The target is NTF2-related export protein from Mesangiospermae, possibly a single domain of it.

Target: MRARPNNPSIQRLRRRQEAEMDPDAVAKAFVEHYYSTFDTNRAGLANLYQESSMLTFEGQKIQGSPNIVAKLTSLPFQQCKHSITTVDCQPSGPAGGMLVFVSGNLQLSGEQHALKFSQMFHLMPTPQSSFYVLNDVFRLNYA
Starting binder: SEEREALEEFRRVVDELLDRAERDPSMGELRRALRIARRLRDGGINPWLASMVLALIRRGDYETLEAVLEYALYNFERYLEEEEQ

Folding the sequences together gives this model.
Amino acid sequence: MRARPNNPSIQRLRRRQEAEMDPDAVAKAFVEHYYSTFDTNRAGLANLYQESSMLTFEGQKIQGSPNIVAKLTSLPFQQCKHSITTVDCQPSGPAGGMLVFVSGNLQLSGEQHALKFSQMFHLMPTPQSSFYVLNDVFRLNYA
Amino acid sequence: SEEREALEEFRRVVDELLDRAERDPSMGELRRALRIARRLRDGGINPWLASMVLALIRRGDYETLEAVLEYALYNFERYLEEEEQ
């Protein structure tokens, strides 16, 4: 398939296929699997991050998949449960990226009250998978 | 490794279900999704995507499964077109 087809009908067909994709369904599936993996086997998140990836966790900037996974596995969240309240998504530009914004509650074992959190993911496409996380920003909402 | 095991289970599950779906007319939508999954497997699927697809199959969430696989295929084909430039 050529990158620049001359036939306007072919270009229209591609645009229709893009419009028929359900990005909200994709974002929801990502979020559900991300937090399921986080809550059960955090090391499994390593495949989502690359050397170019950055996590900002409560203001701390962490660069690259090995460092990000090390940070996540070091958190004092031995047993935790993310419960998602909202998921929003929108395209981040012409390169196929997707911004995903999550709000919800984080229940830690031994704590009576869940903590509110917000998290933003910037997903970018890859050849071997549908996407990876380029940017990840996590904030506990204390108020 | 757990990643290698996830990829191996992905191959087995996709092949088994697609073989059954090829013989059952009522599984047309699942068959279409599984053909996409097989193509992505042949192109080198990431273990994360493989594990996500398996979770959707186990839940029986085939509408979400199709959406995820179509998105993945679109990105893969877009990459191939850029490589030909």
């Amino acid at each position: 398939m050529r990158a620049r087809p001359n036939n306007p009908s072919i270009q229209r067909l591609r645009r229709r296929q893009e419009a028929e994709m359900d990005p909200d369904a994709v974002a929801k599936a990502f979020v559900e699997h991300y937090y399921s993996t986080f809550d059960t086997n955090r090391a499994g998140l390593a495949n989502l991050y690359q050397e170019s990836s950055m996590l900002t966790f409560e203001g701390q900037k962490i660069q690259g998949s090995p460092n990000i996974v090390a940070k996540l596995t070091s958190l004092p969240f031995q047993q935790c449960k993310h419960s998602i309240t909202t998921v929003d998504c929108q395209p981040s530009g012409p390169a196929g990226g997707m911004l995903v914004f999550v709000s919800g509650n984080l229940q830690l074992s031994g704590e009576q009250h869940a903590l509110k959190f917000s998290q933003m993911f910037h997903l970018m496409p890859t050849p071997q998978s549908s996407f990876y996380v380029l940017n990840d920003v996590f904030r506990l909402n204390y108020a | 490794s757990e990643e290698r095991e996830a990829l191996e289970e992905f191959r087995r599950v996709v092949d088994e279900l697609l073989d059954r779906a090829e013989r059952d007319p009522s599984m047309g939508e699942l068959r279409r999704a599984l053909r996409i999954a097989r193509r992505l497997r042949d192109g080198g699927i990431n273990p994360w995507l493989a594990s996500m697809v398996l979770a959707l199959i186990r839940r029986g969430d085939y509408e979400t499964l199709e959406a995820v696989l179509e998105y993945a295929l679109y990105n893969f084909e877009r990459y191939l077109e850029e490589e030909e430039q």

Every structure and every effect described here is computed: each outcome comes from a structure prediction model's scoring of the interface, and no experiment has confirmed any of it.

Problem: Begin with two changes made together in the binder, G44Y and S51F. G44 lies in a loop and only grazes the target's Q128. S51, on helix 3, hydrogen-bonds to the target's H33. State whether the pair is favourable or unfavourable for binding.

Solution: Unfavourable, and by a wide margin, in the model's prediction. The starting design stays the running best. The model no longer settles on a clear placement for the binder, so there are no new contacts to read. Two bulky aromatic rings replacing two very small residues may simply not fit, but the round cannot say which one matters.

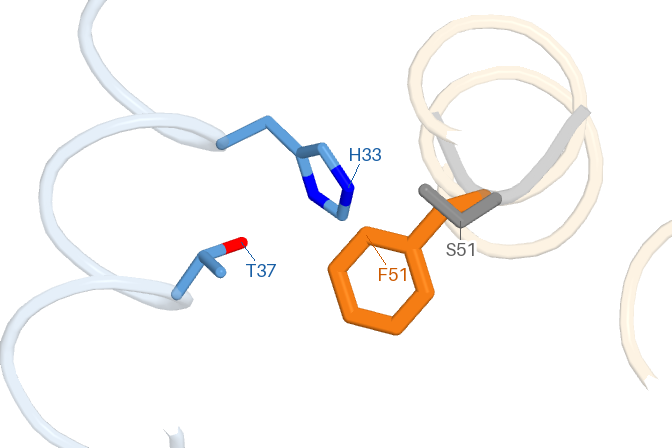
Close-up of S51F laid onto the earlier design's pose, with the old side chain gray, the new one orange and target residues H33 and T37 blue. Throughout, dashed lines are the polar contacts of just the one model drawn; only those that persist from model to model count as bonds in the text.

Problem: Now helix 4 of the binder, with Y71L and F76V together. Y71 packs against the target's M21, V26, M98 and F131, while F76 makes only slight contact with P127. True or false: relative to the running best, the pair would favor binding to the target.

Solution: False; it is predicted to disfavor binding strongly, and neither change is kept. Again no dependable placement emerges. Both changes trade an aromatic ring for a smaller aliphatic chain, and the likely cost is lost contact surface. Y71 has more to lose on paper, yet the round does not separate the two.

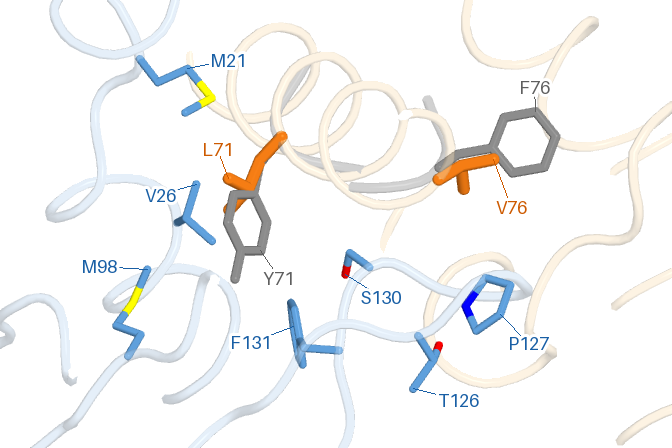
Close-up of Y71L and F76V laid onto the earlier design's pose, with target residues M21, V26, M98, T126, P127, S130 and F131.

Problem: Take M52E on helix 3. The binder's M52 packs on the target's A29, H33 and F131, and its backbone hydrogen-bonds to H33. Will the target be bound less tightly after this change?

Solution: Yes, much less tightly, according to the prediction, so M52 stays. The model loses its confident placement here too. The probable reason is polarity: a negatively charged side chain is a poor substitute for methionine beside A29 and F131.

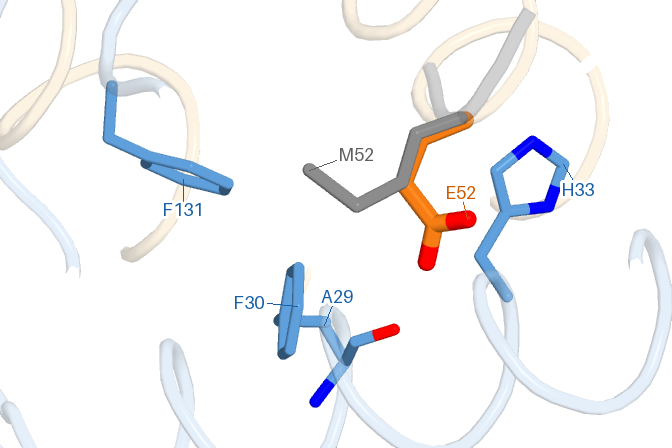
Close-up of M52E laid onto the earlier design's pose, with target residues A29, F30, H33 and F131.

Problem: Turn to helix 2 and R39A. In the running best, R39 has no steady contact with the target. Is the change favourable or unfavourable for binding?

Solution: Favourable, the model predicts, and A39 is carried forward. The binder shifts in its predicted pose. A39 now packs on the target's S9 and I10, and its backbone hydrogen-bonds to N7. Nearby, the binder's R32 hydrogen-bonds to the backbone of R14, though it also sits near the like-charged R16, and I36 packs on L13. In exchange, W48 loses T37 and L45, and M52 loses F131. A plausible reading is that a small, uncharged side chain lets helix 2 sit closer to the target.

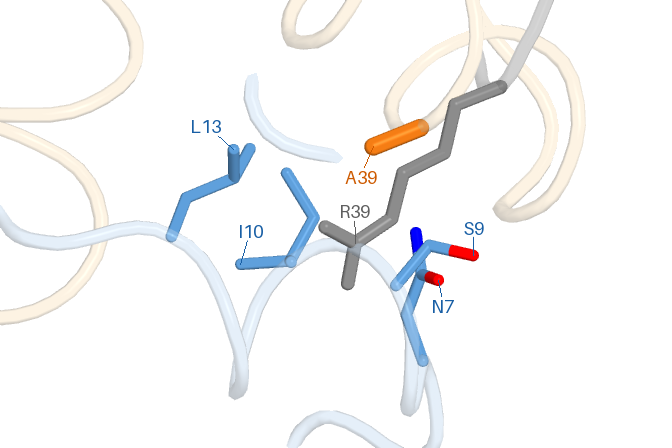
Close-up of R39A, with target residues N7, S9, I10 and L13.

Problem: The pose has moved, so M52E can be asked afresh on the running best with A39. The binder's M52 now packs on the target's A29 and H33, and keeps its backbone hydrogen bond to H33. True or false: M52E would favor binding.

Solution: False; the prediction is again a large loss, and methionine remains. No clear placement is found. The shifted pose has not made room for a charge, which fits the idea that this spot wants a nonpolar side chain.

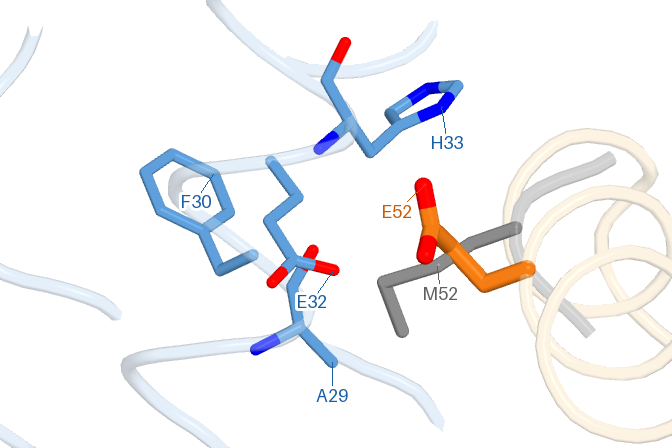
Close-up of M52E, with target residues A29, F30, E32 and H33.

Problem: Next comes E70G on helix 4. The binder's E70 forms a salt bridge with the target's R16 and packs on R16 and M21. Will the target be bound less tightly without that side chain?

Solution: Yes, far less tightly, as modelled, and E70 is retained. G70 comes only within light reach of the target's Q17, and the pose shifts. The binder's R32 gains a salt bridge with E20 but gives up the backbone of R14, while A39 loses N7 and S9. Glycine has no side chain with which to answer R16's positive charge, which probably accounts for much of the loss.

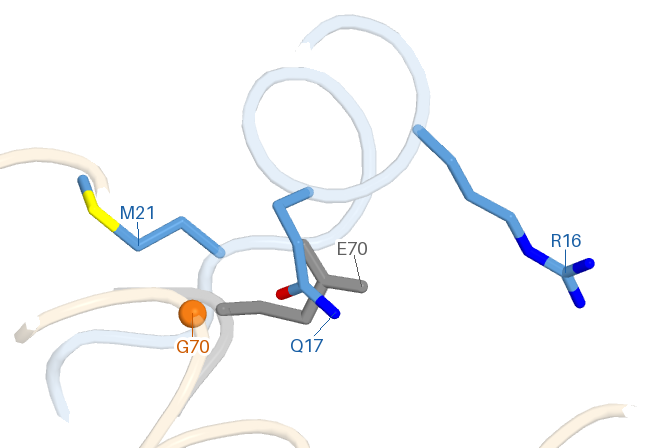
Close-up of E70G, with target residues R16, Q17 and M21.

Problem: Stay on helix 4 for N75M. The binder's N75 packs on the target's G96. Is swapping this polar side chain for a longer, nonpolar one favourable or unfavourable?

Solution: Favourable, by prediction, and M75 joins A39 in the running best. M75 keeps G96 and adds the target's L123, M124 and P125. W48 regains T37, and R78 packs on G96, although E77 loses its salt bridge with R15. The likely gain is nonpolar contact with a largely nonpolar stretch of the target.

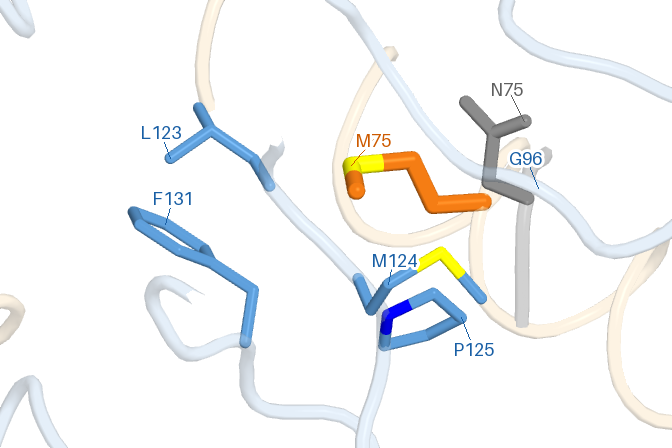
Close-up of N75M, with target residues G96, L123, M124, P125 and F131.

Problem: Two changes arrive together, N46S and W48F. The binder's N46, in a loop, makes a backbone hydrogen bond to the target's S130, and its side chain bonds to the backbone of F131. W48, on helix 3, packs on F30, H33, Y34, T37, L48 and F131, hydrogen-bonds to T37, and bonds through its backbone to N47. True or false: the pair would favor binding.

Solution: True, in the model's estimate, and both changes are carried forward. S46 keeps the backbone bond to S130 but not the bond to F131. F48 holds F30, H33, Y34, L48 and the N47 bond, and picks up L45, while T37 and F131 drop away. M52 now also packs on F30. Phenylalanine stays aromatic and may fit this greasy pocket more neatly, but the credit cannot be divided between the two.

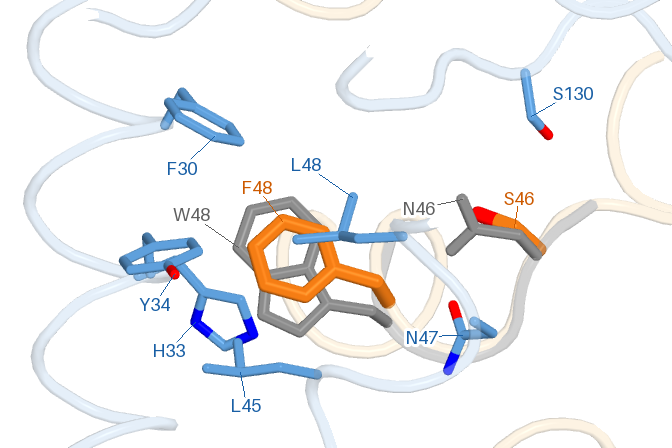
Close-up of W48F and N46S, with target residues F30, H33, Y34, L45, N47, L48 and S130.

Problem: The running best now carries S46, F48, M75 and A39. Consider F76N on helix 4, where the binder's F76 packs on the target's N7, I10, Q11, P127 and S129. Will the target be bound less tightly?

Solution: No, about equally tightly, the model expects, so F76 stays. N76 keeps only S129, which it both packs on and hydrogen-bonds to. The shorter contact list would suggest a loss that the prediction does not show; perhaps the new polar contact offsets part of it.

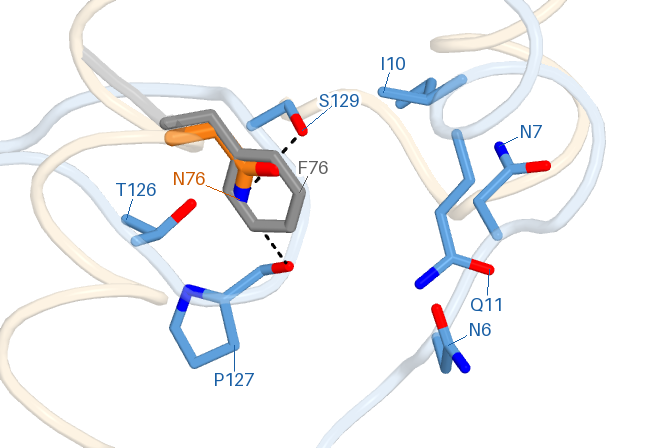
Close-up of F76N, with target residues N6, N7, I10, Q11, T126, P127 and S129.

Problem: Return to helix 2 with A39G. The binder's A39 packs on the target's S9 and I10, and its backbone hydrogen-bonds to N7. Is trimming it further favourable or unfavourable?

Solution: Neither; it looks neutral in the prediction, and A39 is kept. G39 retains the backbone bond to N7 but loses the packing on S9 and I10, while the binder's L80 gains contact with P5. Being small seems to be what counts here, since a single methyl group makes little difference.

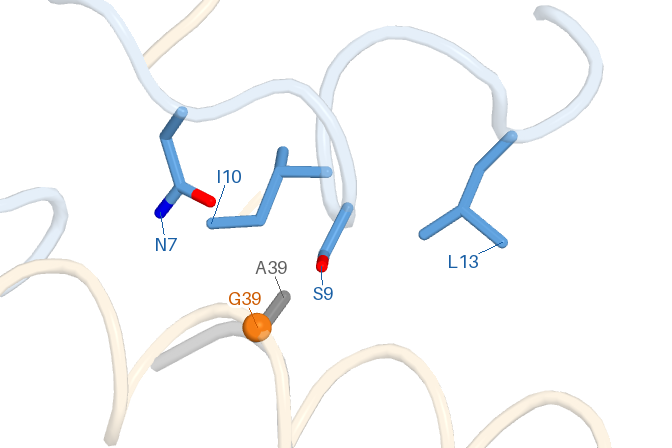
Close-up of A39G, with target residues N7, S9, I10 and L13.

Problem: F76 can be tested with a different replacement, F76M. The aromatic ring still touches the target's N7, I10, Q11, P127 and S129. True or false: methionine here would favor binding.

Solution: False; binding is predicted to be essentially unaffected, and F76 stays. M76 packs on P125, P127 and S129, giving up N7, I10 and Q11, and the binder's Y79 loses P127. Methionine is still large and nonpolar, which may be enough to preserve the balance.

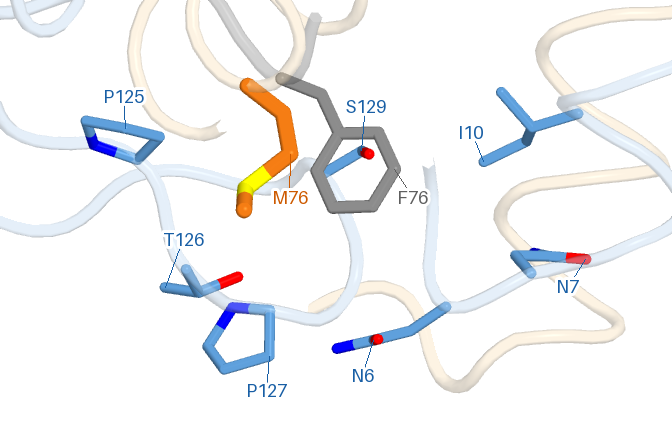
Close-up of F76M, with target residues N6, N7, I10, P125, T126, P127 and S129.

Problem: S51K and E70R come as a pair. The binder's S51 hydrogen-bonds to the target's H33; E70 packs on R16 and M21 and forms a salt bridge with R16. Will the target be bound less tightly?

Solution: Yes, much less tightly, by the model's reckoning, and neither change is kept. K51 hardly meets H33. R70 turns to the target's E20 for a salt bridge and packs on Q17 and E20. Elsewhere E29 loses R16, S46 loses S130 and Y74 loses E18. Placing a positive charge near R16 is a likely problem, but this pair does not show how much S51K contributes.

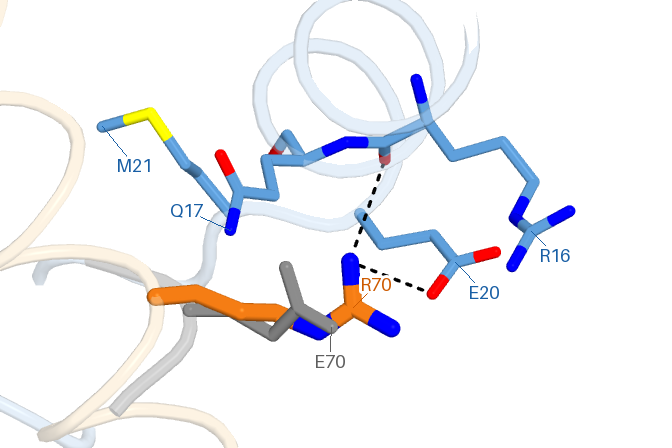
Close-up of E70R, with target residues R16, Q17, E20 and M21.

Problem: Try a subtle change near the end of helix 4, L80I. The binder's L80 packs on the target's Q11. Is it favourable or unfavourable?

Solution: Neither, as far as the model can tell, so L80 remains. I80 touches P5 as well as Q11, F76 also reaches P5, and Y79 packs on P5 and hydrogen-bonds to the backbone of A3. The two side chains are alike in size and polarity, which fits a neutral result, though the extra contacts bring no predicted gain.

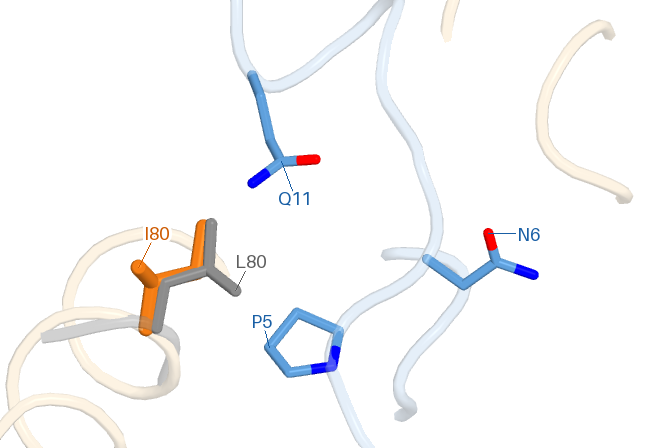
Close-up of L80I, with target residues P5, N6 and Q11.

Problem: Three residues further along is E83D. The binder's E83 forms a salt bridge with the target's R4. True or false: the shorter acid would favor binding.

Solution: False; predicted binding is unchanged, and E83 stays. D83 loses the salt bridge and just brushes M1 and P5, while F76 and Y79 gain P5, and Y79 also bonds to the backbone of A3. Aspartate keeps the charge but has a shorter reach. Those gains may make up for the lost bridge, or the bridge may matter little.

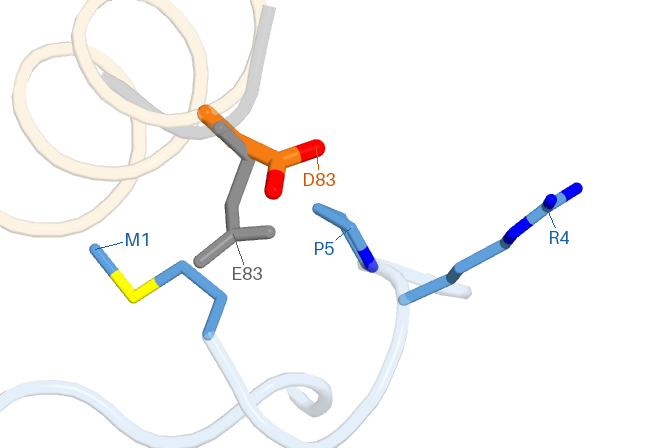
Close-up of E83D, with target residues M1, R4 and P5.

Problem: The same shortening can be made at E77D. The binder's E77 packs on the target's R15 and forms a salt bridge with it. Will the target be bound less tightly?

Solution: No, about as tightly, the prediction says, and E77 is kept. D77 both packs on R15 and preserves the salt bridge. With the same charge and the same partner, little change is to be expected.

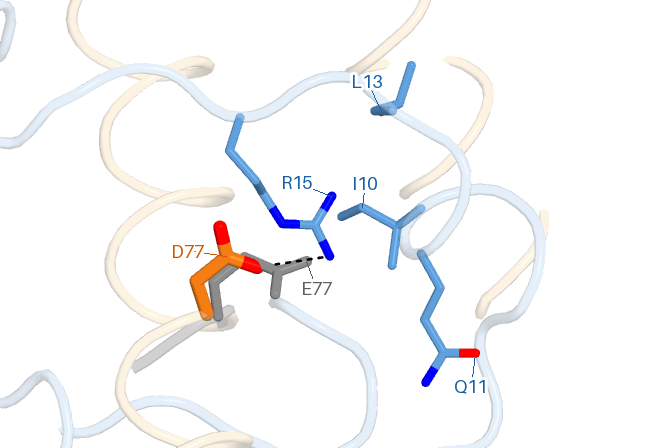
Close-up of E77D, with target residues I10, Q11, L13 and R15.

Problem: Now reverse a charge on helix 2 with E29K. The binder's E29 forms a salt bridge with the target's R16. Is the change favourable or unfavourable?

Solution: Neither; the model scores it as neutral, and E29 remains. K29 sits near R16 with a matching positive charge, R32 no longer packs on R16, and E70 loses M21. Charge alone would suggest a penalty, and the contacts do not explain its absence.

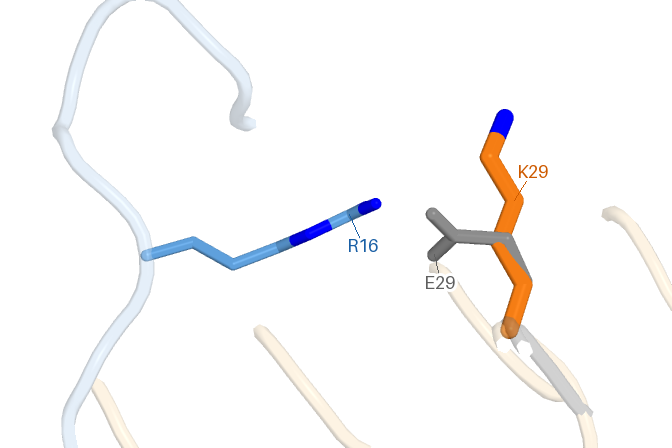
Close-up of E29K, with target residue R16.

Problem: On helix 3, consider L49K. The binder's L49 packs on the target's S130 and F131. True or false: lysine would favor binding.

Solution: False; it is predicted to disfavor binding heavily, and L49 stays. Surprisingly, K49 still packs on both residues and adds a hydrogen bond to the backbone of S129. The losses lie elsewhere: E29 and R32 lose contacts with R16, and M52 loses A29. A charge placed in a nonpolar setting may be the cost, but the local contacts do not prove it.

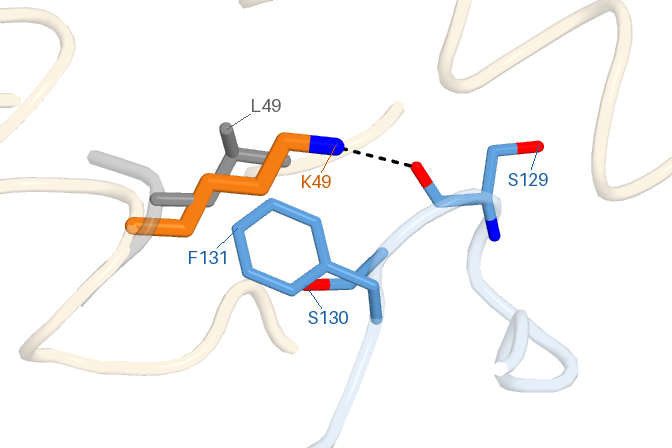
Close-up of L49K, with target residues S129, S130 and F131.

Problem: Finally, E70R stands alone, with S51 left as it is. The binder's E70 packs on the target's R16 and M21 and holds R16 in a salt bridge. Will the target be bound less tightly?

Solution: Yes, far less tightly, in the model's view, and E70 is kept. R70 forms a salt bridge with E20, but R16 and M21 are lost, as are E29's bridge to R16, Y71's contact with P23 and M75's with L123. The new bridge does not compensate, probably because the positive charge of R16 goes unanswered at this position. So E70R is enough by itself to produce a large predicted loss, and the effect of S51K remains unknown.

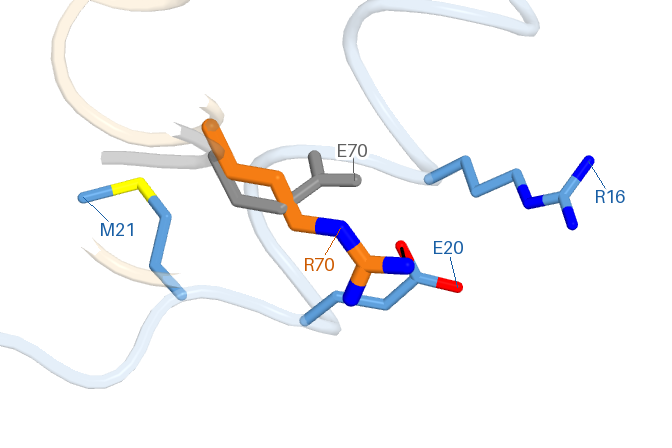
Close-up of E70R, with target residues R16, E20 and M21.

The overall best is therefore the running best after N46S and W48F, which also carries R39A and N75M. It is predicted to be far better than the starting design.

Final binder: SEEREALEEFRRVVDELLDRAERDPSMGELRRALRIARALRDGGISPFLASMVLALIRRGDYETLEAVLEYALYMFERYLEEEEQ

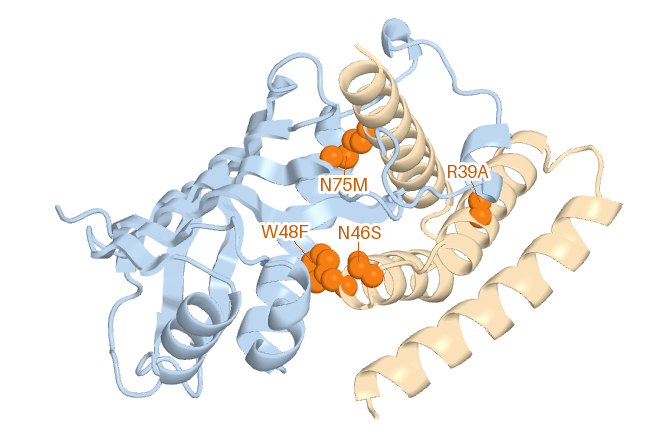
The whole final complex, with the target pale blue, the binder pale orange and the side chains that differ from the start shown as orange spheres.

What, then, does this target want from a binder? The predictions favor nonpolar side chains on helix 3: methionine at 52, facing A29, F30 and H33, and leucine at 49, against S130 and F131. Charge at either position is best avoided. Position 48 suits an aromatic residue, and phenylalanine did well there, though only alongside N46S. On helix 4, methionine at 75 is favored over asparagine, against L123, M124 and P125.

The clearest electrostatic demand is an acid at 70, facing R16; neither glycine nor arginine serves. Not every acid matters equally, since E29K and E83D look neutral. At 39 the predictions favor something small, alanine or glycine, over arginine.

Some lessons stay open. Y71 is best left alone, because Y71L failed in the model only in company with F76V, while F76 by itself tolerated asparagine and methionine. Serine at 51 is the safe choice, but its replacements were never tried alone. Positions 76, 77, 80 and 83 accept the modest changes tried, so they offer room to vary rather than an evident route to tighter predicted binding.